# Fitting a minibinder to a helical face of A7UA95

Our subject is a surface built from helices, where aromatic and aliphatic side chains lie among polar and charged ones. It belongs to the protein with UniProt accession A7UA95, and the sequence here may be just one of its domains.

The target: ASLSLLSISDLVPDLQFIFFWMSNAIEILYFIQQKSPAYMQTIELMDDKAGSKESLLSATISANEEAMTILEEVIMYTFQQCVYYITKTLYVVLPGLLDCNPFGTEPSSEQCRRAAGVCVCAVCVMPEAVRRVVSVFQTTSDLLQQYQVHSEIQSQMFAYLFFFTNVSLFNQLIDKGPARGWFQRSRVLQIQASVKILLDWAKGAGHNHLAQKFFAKFCSTVTILASPPQQLSQMSWKALCAEHPSLKPVQLHRILTQYQLMAELGPLPIWQPSSEDEAYIYRTVDLLESFENH

The starting design, a helical minibinder of 86 residues: SDEAERMAEDARRMIEEAQRLAEQGNHEEAIRLLTEAAEIAARSGDPYLIAKVALEAIVIALQTGDEDVFRRAAEALRRAEELMRS

Predicted structure:
């Protein structure tokens, strides 16, 4: 039933349920951590000639540790459940970023009204595909704020959502890009504009540093593909590796190969991989990234 | 003190058995045991025991989508928090 629902809004009741419990568990964990040192000190100050004080202290430490372990498990489980539901929606909506045209979409009347003082056609013309992705991030942000989830947990959640977005878009581009025409320069510029809308959202929401760190591989890919041939053909393999450390040598090599095909460039000596990277490329057959990461 | 320690040990055994049942997919039996453990925890007045049982029930409620179990566990957890604050 939930898989048939492609809108994040249809998942909100389930997410509210899970966020409520995650927030409660976090608050109780914080409470125990704050109270535990004072309680232990109170026990140590007790007058006890029979030595039962040591037994009480040991039992109290054990109960505290057991309670904190359970709370940590609940926090981890509820976090994983939130991520599961949110990423199921993202998986469905993210491919639309690769196919949409942000330059030709009719403006949203509500967004134009909200941005009236700085309304530019590009801002007013948010494609439905981009709106669906941004809506997932915005709804997540709204729920985290509504339930006052601790800021470090919020950061971990957005870090994972940007990581998931990065892997999903990169894998789709590498796997399906040749057949779908996504390496054509006009299409890459459209993708770049769509990605910029999401990055602007991240900056406005206070998550720019997370997006920069965890969305780097796809953004680097688009940056390379969008570069003018005159500019890119002057950059050596070593310079490109240094500029784009998020890309593995085999991935950079594939991206440059696709660029050469679409820009109708022959092999360029300046793009020859180093001897070390060349050996790695010959041994490495897997271009795609794994969703299973920290 | 002897009564309280016995109640805590009984609840702990029920929690461990409920965890085993949940791992085997027998969520109905797990919930039944946790309901019994919750009654013991409530009688004990020990906020840490009450919280422990409630949190285990929440894990199962999340796995099964059982809103009634979740609601009851939420009330127990809130009561435990109130006791810890006093």
């Amino acid at each position: 039933a939930s898989l048939s629902l492609l809108s994040i809004s249809d998942l909100v009741p389930d997410l509210q349920f899970i966020f409520f419990w995650m927030s409660n568990a976090i608050e109780i964990l914080y409470f125990i951590q704050q109270k535990s040192p004072a309680y232990m000190q109170t026990i140590e100050l007790m007058d006890d000639k029979a030595g039962s004080k040591e037994s009480l202290l040991s039992a109290t430490i054990s109960a505290n540790e057991e309670a904190m372990t359970i709370l940590e498990e609940v926090i981890m489980y509820t976090f994983q459940q939130c991520v599961y539901y949110i990423t199921k929606t993202l998986y469905v909506v993210l491919p639309g970023l690769l196919d949409c045209n942000p330059f030709g979409t009719e403006p949203s009347s509500e967004q134009c009204r909200r941005a009236a003082g700085v309304c530019v056609c590009a801002v007013c013309v948010m494609p439905e595909a981009v709106r669906r992705v941004v809506s997932v991030f915005q709804t997540t942000s709204d729920l985290l704020q509504q339930y006052q989830v601790h800021s470090e947990i919020q950061s971990q959640m957005f870090a994972y959502l940007f990581f998931f977005t990065n892997v999903s878009l990169f894998n789709q581009l590498i796997d399906k890009g040749p057949a779908r025409g996504w390496f054509q320069r006009s299409r890459v510029l459209q993708i770049q504009a769509s990605v910029k809308i999401l990055l602007d959202w991240a900056k406005g929401a206070g998550h720019n540093h997370l997006a920069q760190k965890f969305f780097a591989k796809f953004c680097s890919t688009v940056t390379i593909l969008a570069s003018p041939p005159q500019q890119l053909s002057q950059m050596s393999w070593k310079a490109l590796c240094a500029e784009h450390p998020s890309l593995k040598p085999v991935q950079l090599h594939r991206i440059l190969t696709q660029y050469q095909l679409m820009a109708e460039l022959g092999p360029l000596p300046i793009w020859q991989p180093s001897s070390e990277d060349e050996a790695y490329i010959y041994r490495t057959v897997d271009l795609l990234e794994s969703f299973e990461n920290h | 003190s002897d009564e309280a320690e016995r109640m805590a040990e009984d609840a702990r055994r029920m929690i461990e058995e409920a965890q085993r049942l949940a791992e085997q997919g027998n969520h109905e039996e797990a919930i039944r045991l946790l309901t019994e453990a919750a009654e013991i925890a409530a009688r004990s007045g020990d906020p840490y025991l009450i919280a422990k049982v409630a949190l285990e029930a929440i894990v199962i409620a999340l796995q099964t989508g059982d809103e009634d179990v979740f609601r009851r566990a939420a009330e127990a957890l809130r009561r435990a928090e109130e006791l810890m604050r006093s």

Every structure and outcome you will meet was computed, and none was measured at the bench. A script chose the changes and applied each set to the best design so far, which I will call the current lead.

## The binder's helices

At the outset, the binder could not be placed on the target with any certainty. Step 1 was E56R+E81K, which turned acidic side chains on helices 3 and 4 into basic ones. Neither glutamate had a partner we could trust. The variant ranked as low as the start and was dropped. Its position remained uncertain, so these charge reversals were apparently not enough to define an interface.

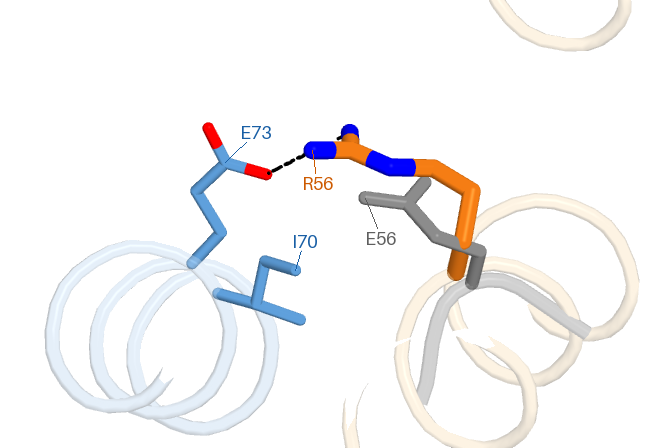
The binder's E56R is shown with target I70 and E73, with the old side chain gray, the new one orange and target residues blue. Only one of the repeated predictions is pictured each time, with dashes for its possible hydrogen bonds; the discussion ignores those that don't recur across predictions.

Step 2, E5L+F70I, replaced a glutamate on helix 1 and an aromatic ring on helix 4, both without reliable contacts, with aliphatic side chains. Predicted binding stayed just as poor, and the start remained the current lead. No dependable placement emerged to tell us why.

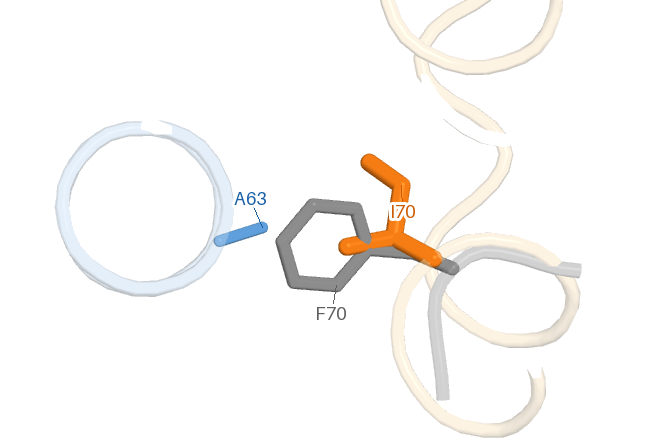
The binder's F70I is shown with target A63, with the old binder laid onto the new pose.

Step 3 was E56T+Q63K+A74E, which rearranged charge across helices 3 and 4, at positions with no established partners. The ranking did not move, and these changes were also left behind. The binder still had no settled place on the target.

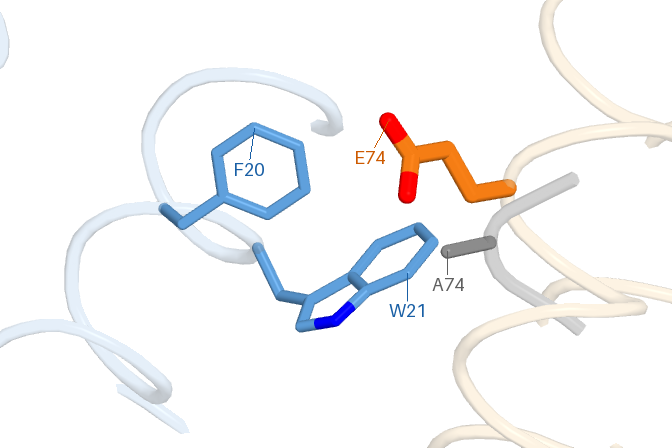
The binder's A74E is shown with target F20 and W21.

Step 4 tried A38V alone, enlarging an alanine on helix 2 with no known target contact. This was an equally poor predicted binder and was set aside. The extra bulk did not by itself resolve where the binder sat.

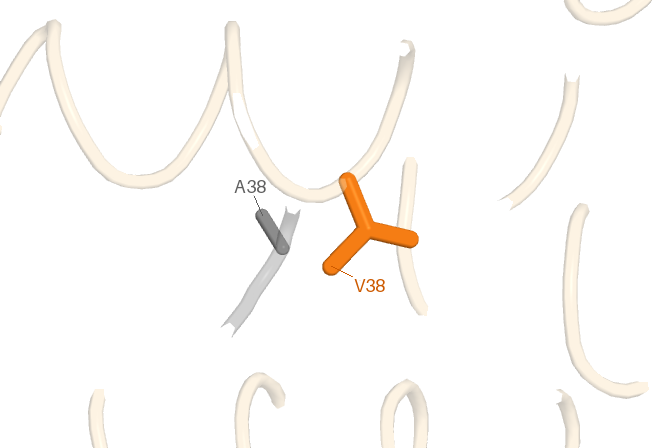
The binder's A38V is shown, with no target residue near enough to draw.

Step 5 combined T35L+A38V+A51V+L55I+E81K across helices 2, 3 and 4, again with no trustworthy contacts for the old residues. Predicted affinity rose sharply, and this design became the current lead.

Now we had an interface to read. On helix 3, V51 rested against target I32, and I55 lay among target A67, I70 and L71. On helix 4, K81 formed a hydrogen bond to target N24 and a salt bridge with target E27. Burying nonpolar surface beside a matched pair of charges plausibly helped. The binder's L35 and V38 made no consistent contact with the target, though they may have influenced how its own helices packed. No single change can take the credit, and both A38V and E81K had already appeared without benefit.

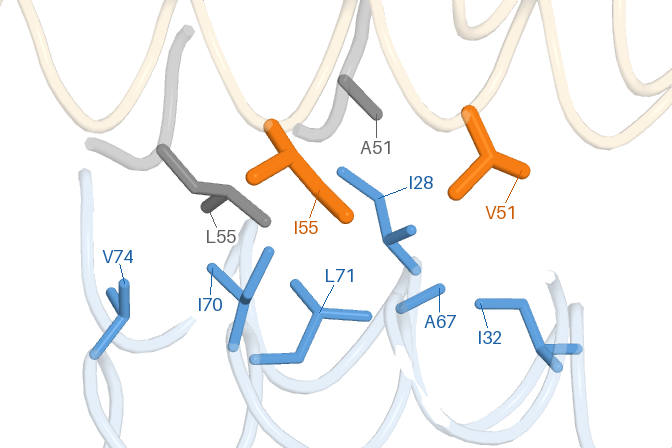
The binder's L55I and A51V are shown with target I28, I32, A67, I70, L71 and V74.

## Helix 4 and the target's aromatic and polar residues

Step 6 was E56T+A74E. The binder's E56 had no regular partner on the target, while A74 lay against target F20 and W21. Predicted affinity was about level, so the current lead stood. T56 stayed out of the interface, and E74 met the same rings, presumably through the nonpolar stem of its side chain. Elsewhere, binder E5 gained a salt bridge with target K49, and binder F70 lost target F17. A charged residue seemed tolerable beside these aromatics.

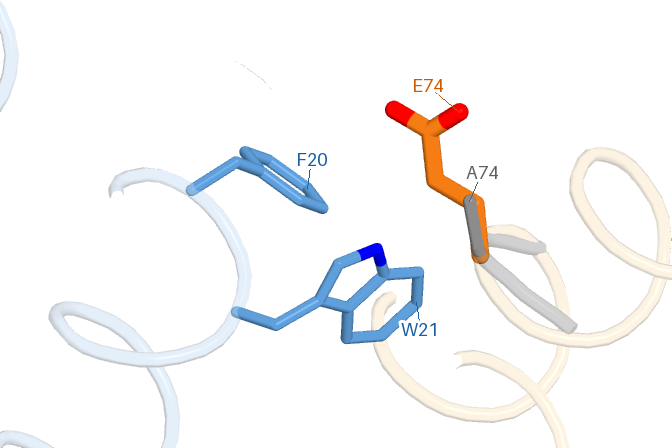
The A74E change on the binder appears with target F20 and W21.

Step 7, K81E, reversed the charge of the lysine that bonded to target N24 and E27. The design ranked about the same, and the lysine was retained. E81 only grazed target N24 and I28, and binder R85 also lost its salbridge partner, target E27. Meanwhile, binder L62, F70 and M84 picked up target V74, F20 and I28, respectively. Perhaps that packing compensated, or perhaps the salt bridges were worth little, as is common when water competes for the charges.

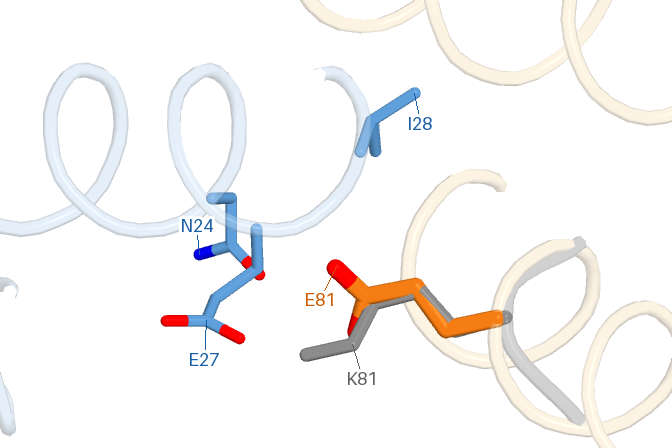
The binder's K81E is shown with target N24, E27 and I28.

## Helix 3 and the target's aliphatic patch

Step 8 was V51A+I55L+F70I+A74E. Beforehand, V51 touched target I32, and I55 touched target A67, I70 and L71. On helix 4, F70 met target F17 and W21, and A74 met target F20 and W21. The result was a better predicted binder, and all four changes went forward.

A51 now sat against target F31 as well as I32, and L55 against target I28, A67 and L71. The binder's I70 kept only target F17, while E74 kept the alanine's neighbours. Nearby, binder P47 reached target F31 and K35, and binder K52 paired with target E66, although binder Y48 lost its hydrogen bond to target N64. The helices may have settled into a better fit, but we cannot say which change was responsible.

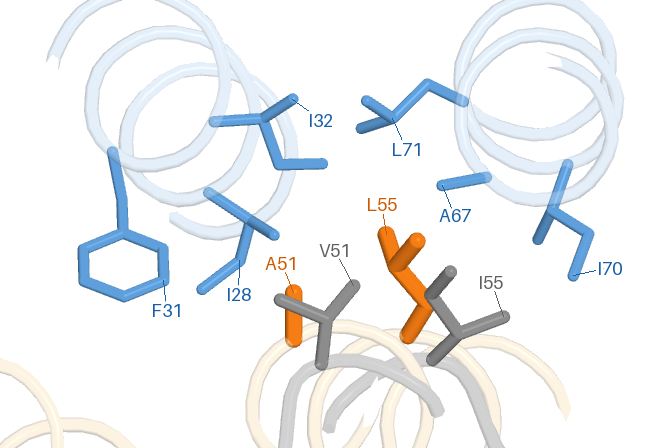
The binder's I55L and V51A are shown with target I28, F31, I32, A67, I70 and L71.

Step 9 brought V38A+E56T+A57S+A76V. E56 had only brushed target I70, and A57 target W21, while V38 and A76 had no lasting target contact. The design ranked slightly higher and took over as the current lead. T56 still only brushed target I70, and the other new residues stayed off the target. Yet binder I50, K52 and I58 gained packing against target F31, A67 and V74, respectively. I would infer a small, indirect adjustment of helix 3.

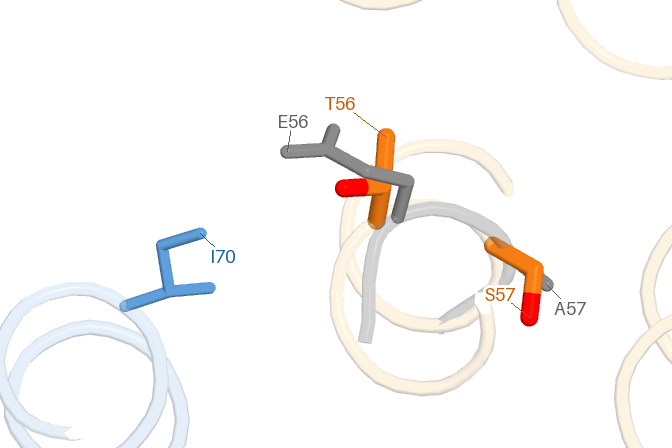
The binder's E56T and A57S are shown with target I70.

In step 10, Q19L+S57A, the helix 1 glutamine had been skimming target I70, and the serine had no stable target partner. Predicted affinity fell slightly, and neither change was kept. Neither new residue engaged the target, and binder K52 slipped off target A67. That loss may have mattered, but the contacts offered little explanation.

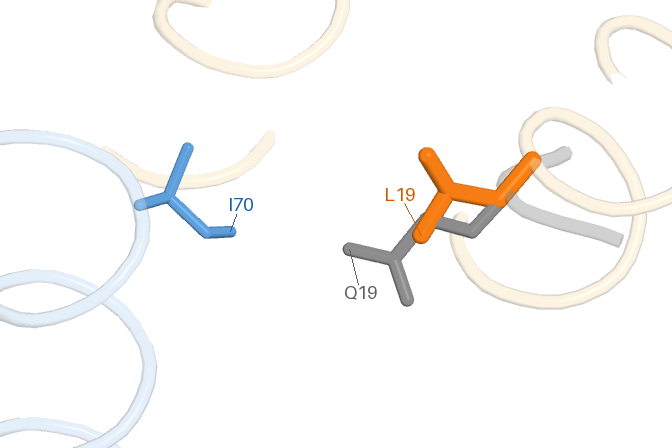
The binder's Q19L is shown with target I70.

## Around the target's W21

Step 11 was S57A+L62F. S57 lay outside the interface, whereas L62 nestled against target W21, Y77 and T78. This made a poorer predicted binder, and the current lead held. F62 kept the leucine's partners and added target F17, and binder L77 reached target F20, while binder K52 again lost target A67. The rigid ring may have fitted this site less comfortably than leucine, despite touching more of it, although the accompanying S57A prevents a clean assignment.

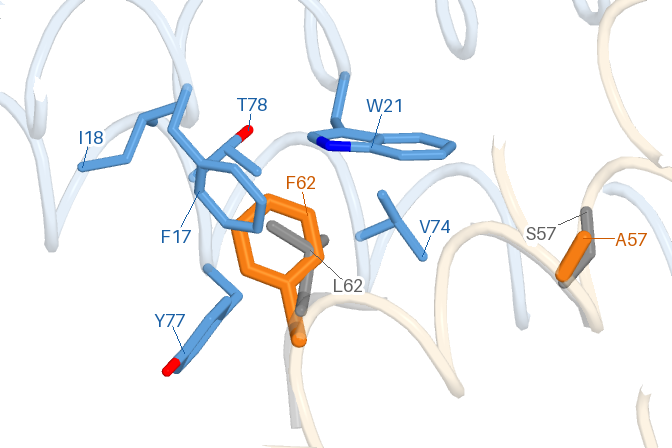
The binder's L62F and S57A are shown with target F17, I18, W21, V74, Y77 and T78.

Step 12, S57A+L77F, paired the same serine change with replacement of a helix 4 leucine that lay on target W21 and N24. The variant ranked slightly lower and was discarded. F77 extended its reach to target I28, but binder K81 lost its hydrogen bond to target N24, and binder Y48 lost its packing against target S36. The ring may have nudged the binder aside. Notice, though, that steps 10, 11 and 12 all carried S57A, so losing the serine could have contributed to each decline.

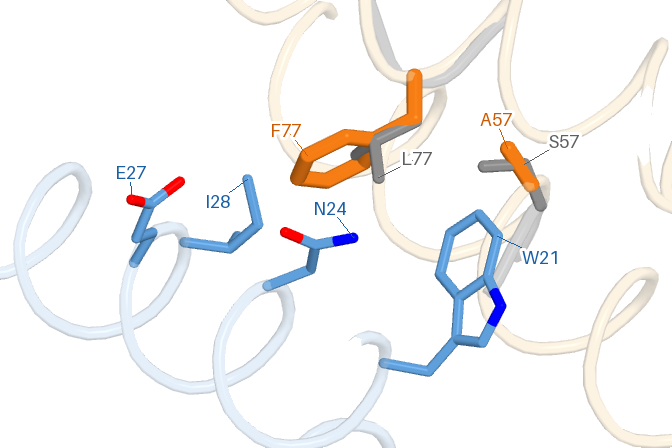
The binder's L77F and S57A are shown with target W21, N24, E27 and I28.

## The start of helix 3 and its loop

Step 13 was D46E+L55I. The loop residue D46 rested on target Y39, and L55 by now contacted target I28, A67, I70 and L71. Predicted affinity hardly changed, and the current lead stayed. Both new residues kept their predecessors' partners. Among other shifts, binder Y48 regained its hydrogen bond to target N64, while binder K52 lost target A67, so that loss did not always bring a penalty. The aliphatic patch seemed to accept either leucine or isoleucine.

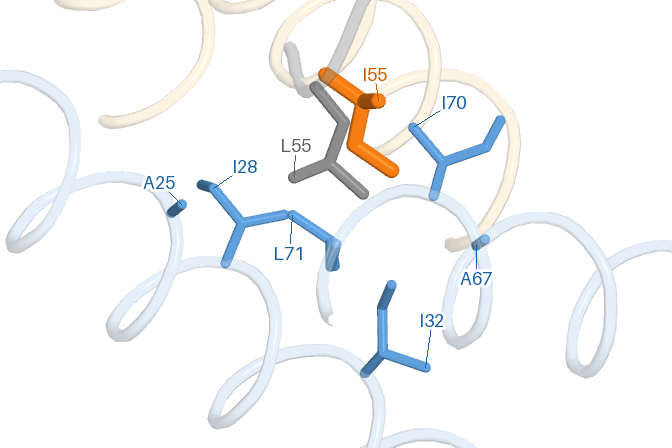
The binder's L55I is shown with target A25, I28, I32, A67, I70 and L71.

Step 14, A38V+A51V, enlarged A38, which had no persistent target contact, and A51, which touched target F31 and I32. The design ranked about level with the current lead and was not adopted. V38 stayed off the target, and V51 added target I28. Binder Y48 gained the hydrogen bond to target N64 but lost target I32, while binder D46 and P47 lost target Y39 and K35, respectively. Valine apparently traded some contacts for others.

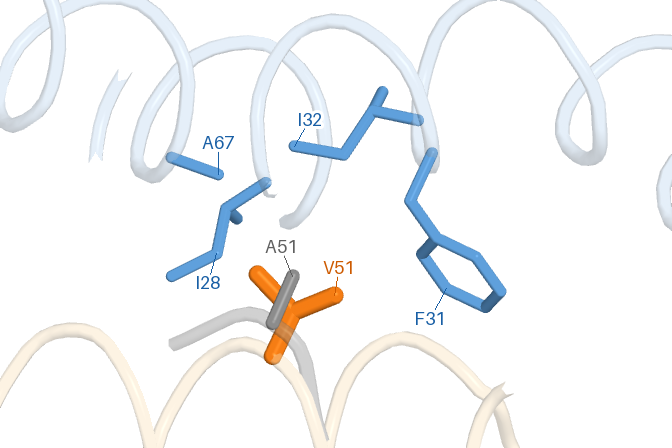
The binder's A51V is shown with target I28, F31, I32 and A67.

## The interface as a whole

The best design came from step 9: SDEAERMAEDARRMIEEAQRLAEQGNHEEAIRLLLEAAEIAARSGDPYLIAKVALTSIVIALQTGDEDVIRRAEEVLRRAKELMRS

It differed from the start by T35L+E56T+A57S+F70I+A74E+A76V+E81K and was a far better predicted binder, with a confidently modelled interface.

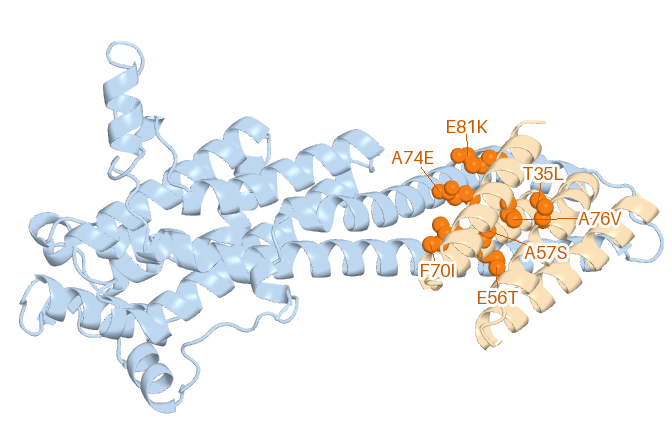
The whole final complex is shown with the target pale blue, the binder pale orange and side chains that differ from the start as orange spheres.

So what does this target want? The predictions favored a largely nonpolar face on helix 3, with alanine or valine at 51 against target F31 and I32, leucine or isoleucine at 55 in the aliphatic patch, and I58 and L62 beside target W21. At the start of that helix, P47 and Y48 covered target Y39, Y48 hydrogen-bonded to target S36, and K52 paired with target E66.

On helix 4, the favored design placed I70 on target F17, E74 on target F20 and W21, L77 on target W21 and N24, and M84 on target I28 and F31. K81 complemented target N24 and E27, though glutamate served about as well when tried. Away from the interface, L35 and S57 looked worth keeping, although neither was tested alone.

The predictions disfavored phenylalanine at binder position 62 and, more mildly, at 77, at least alongside S57A. They favored keeping leucine at both, even though the larger rings reached more of the target.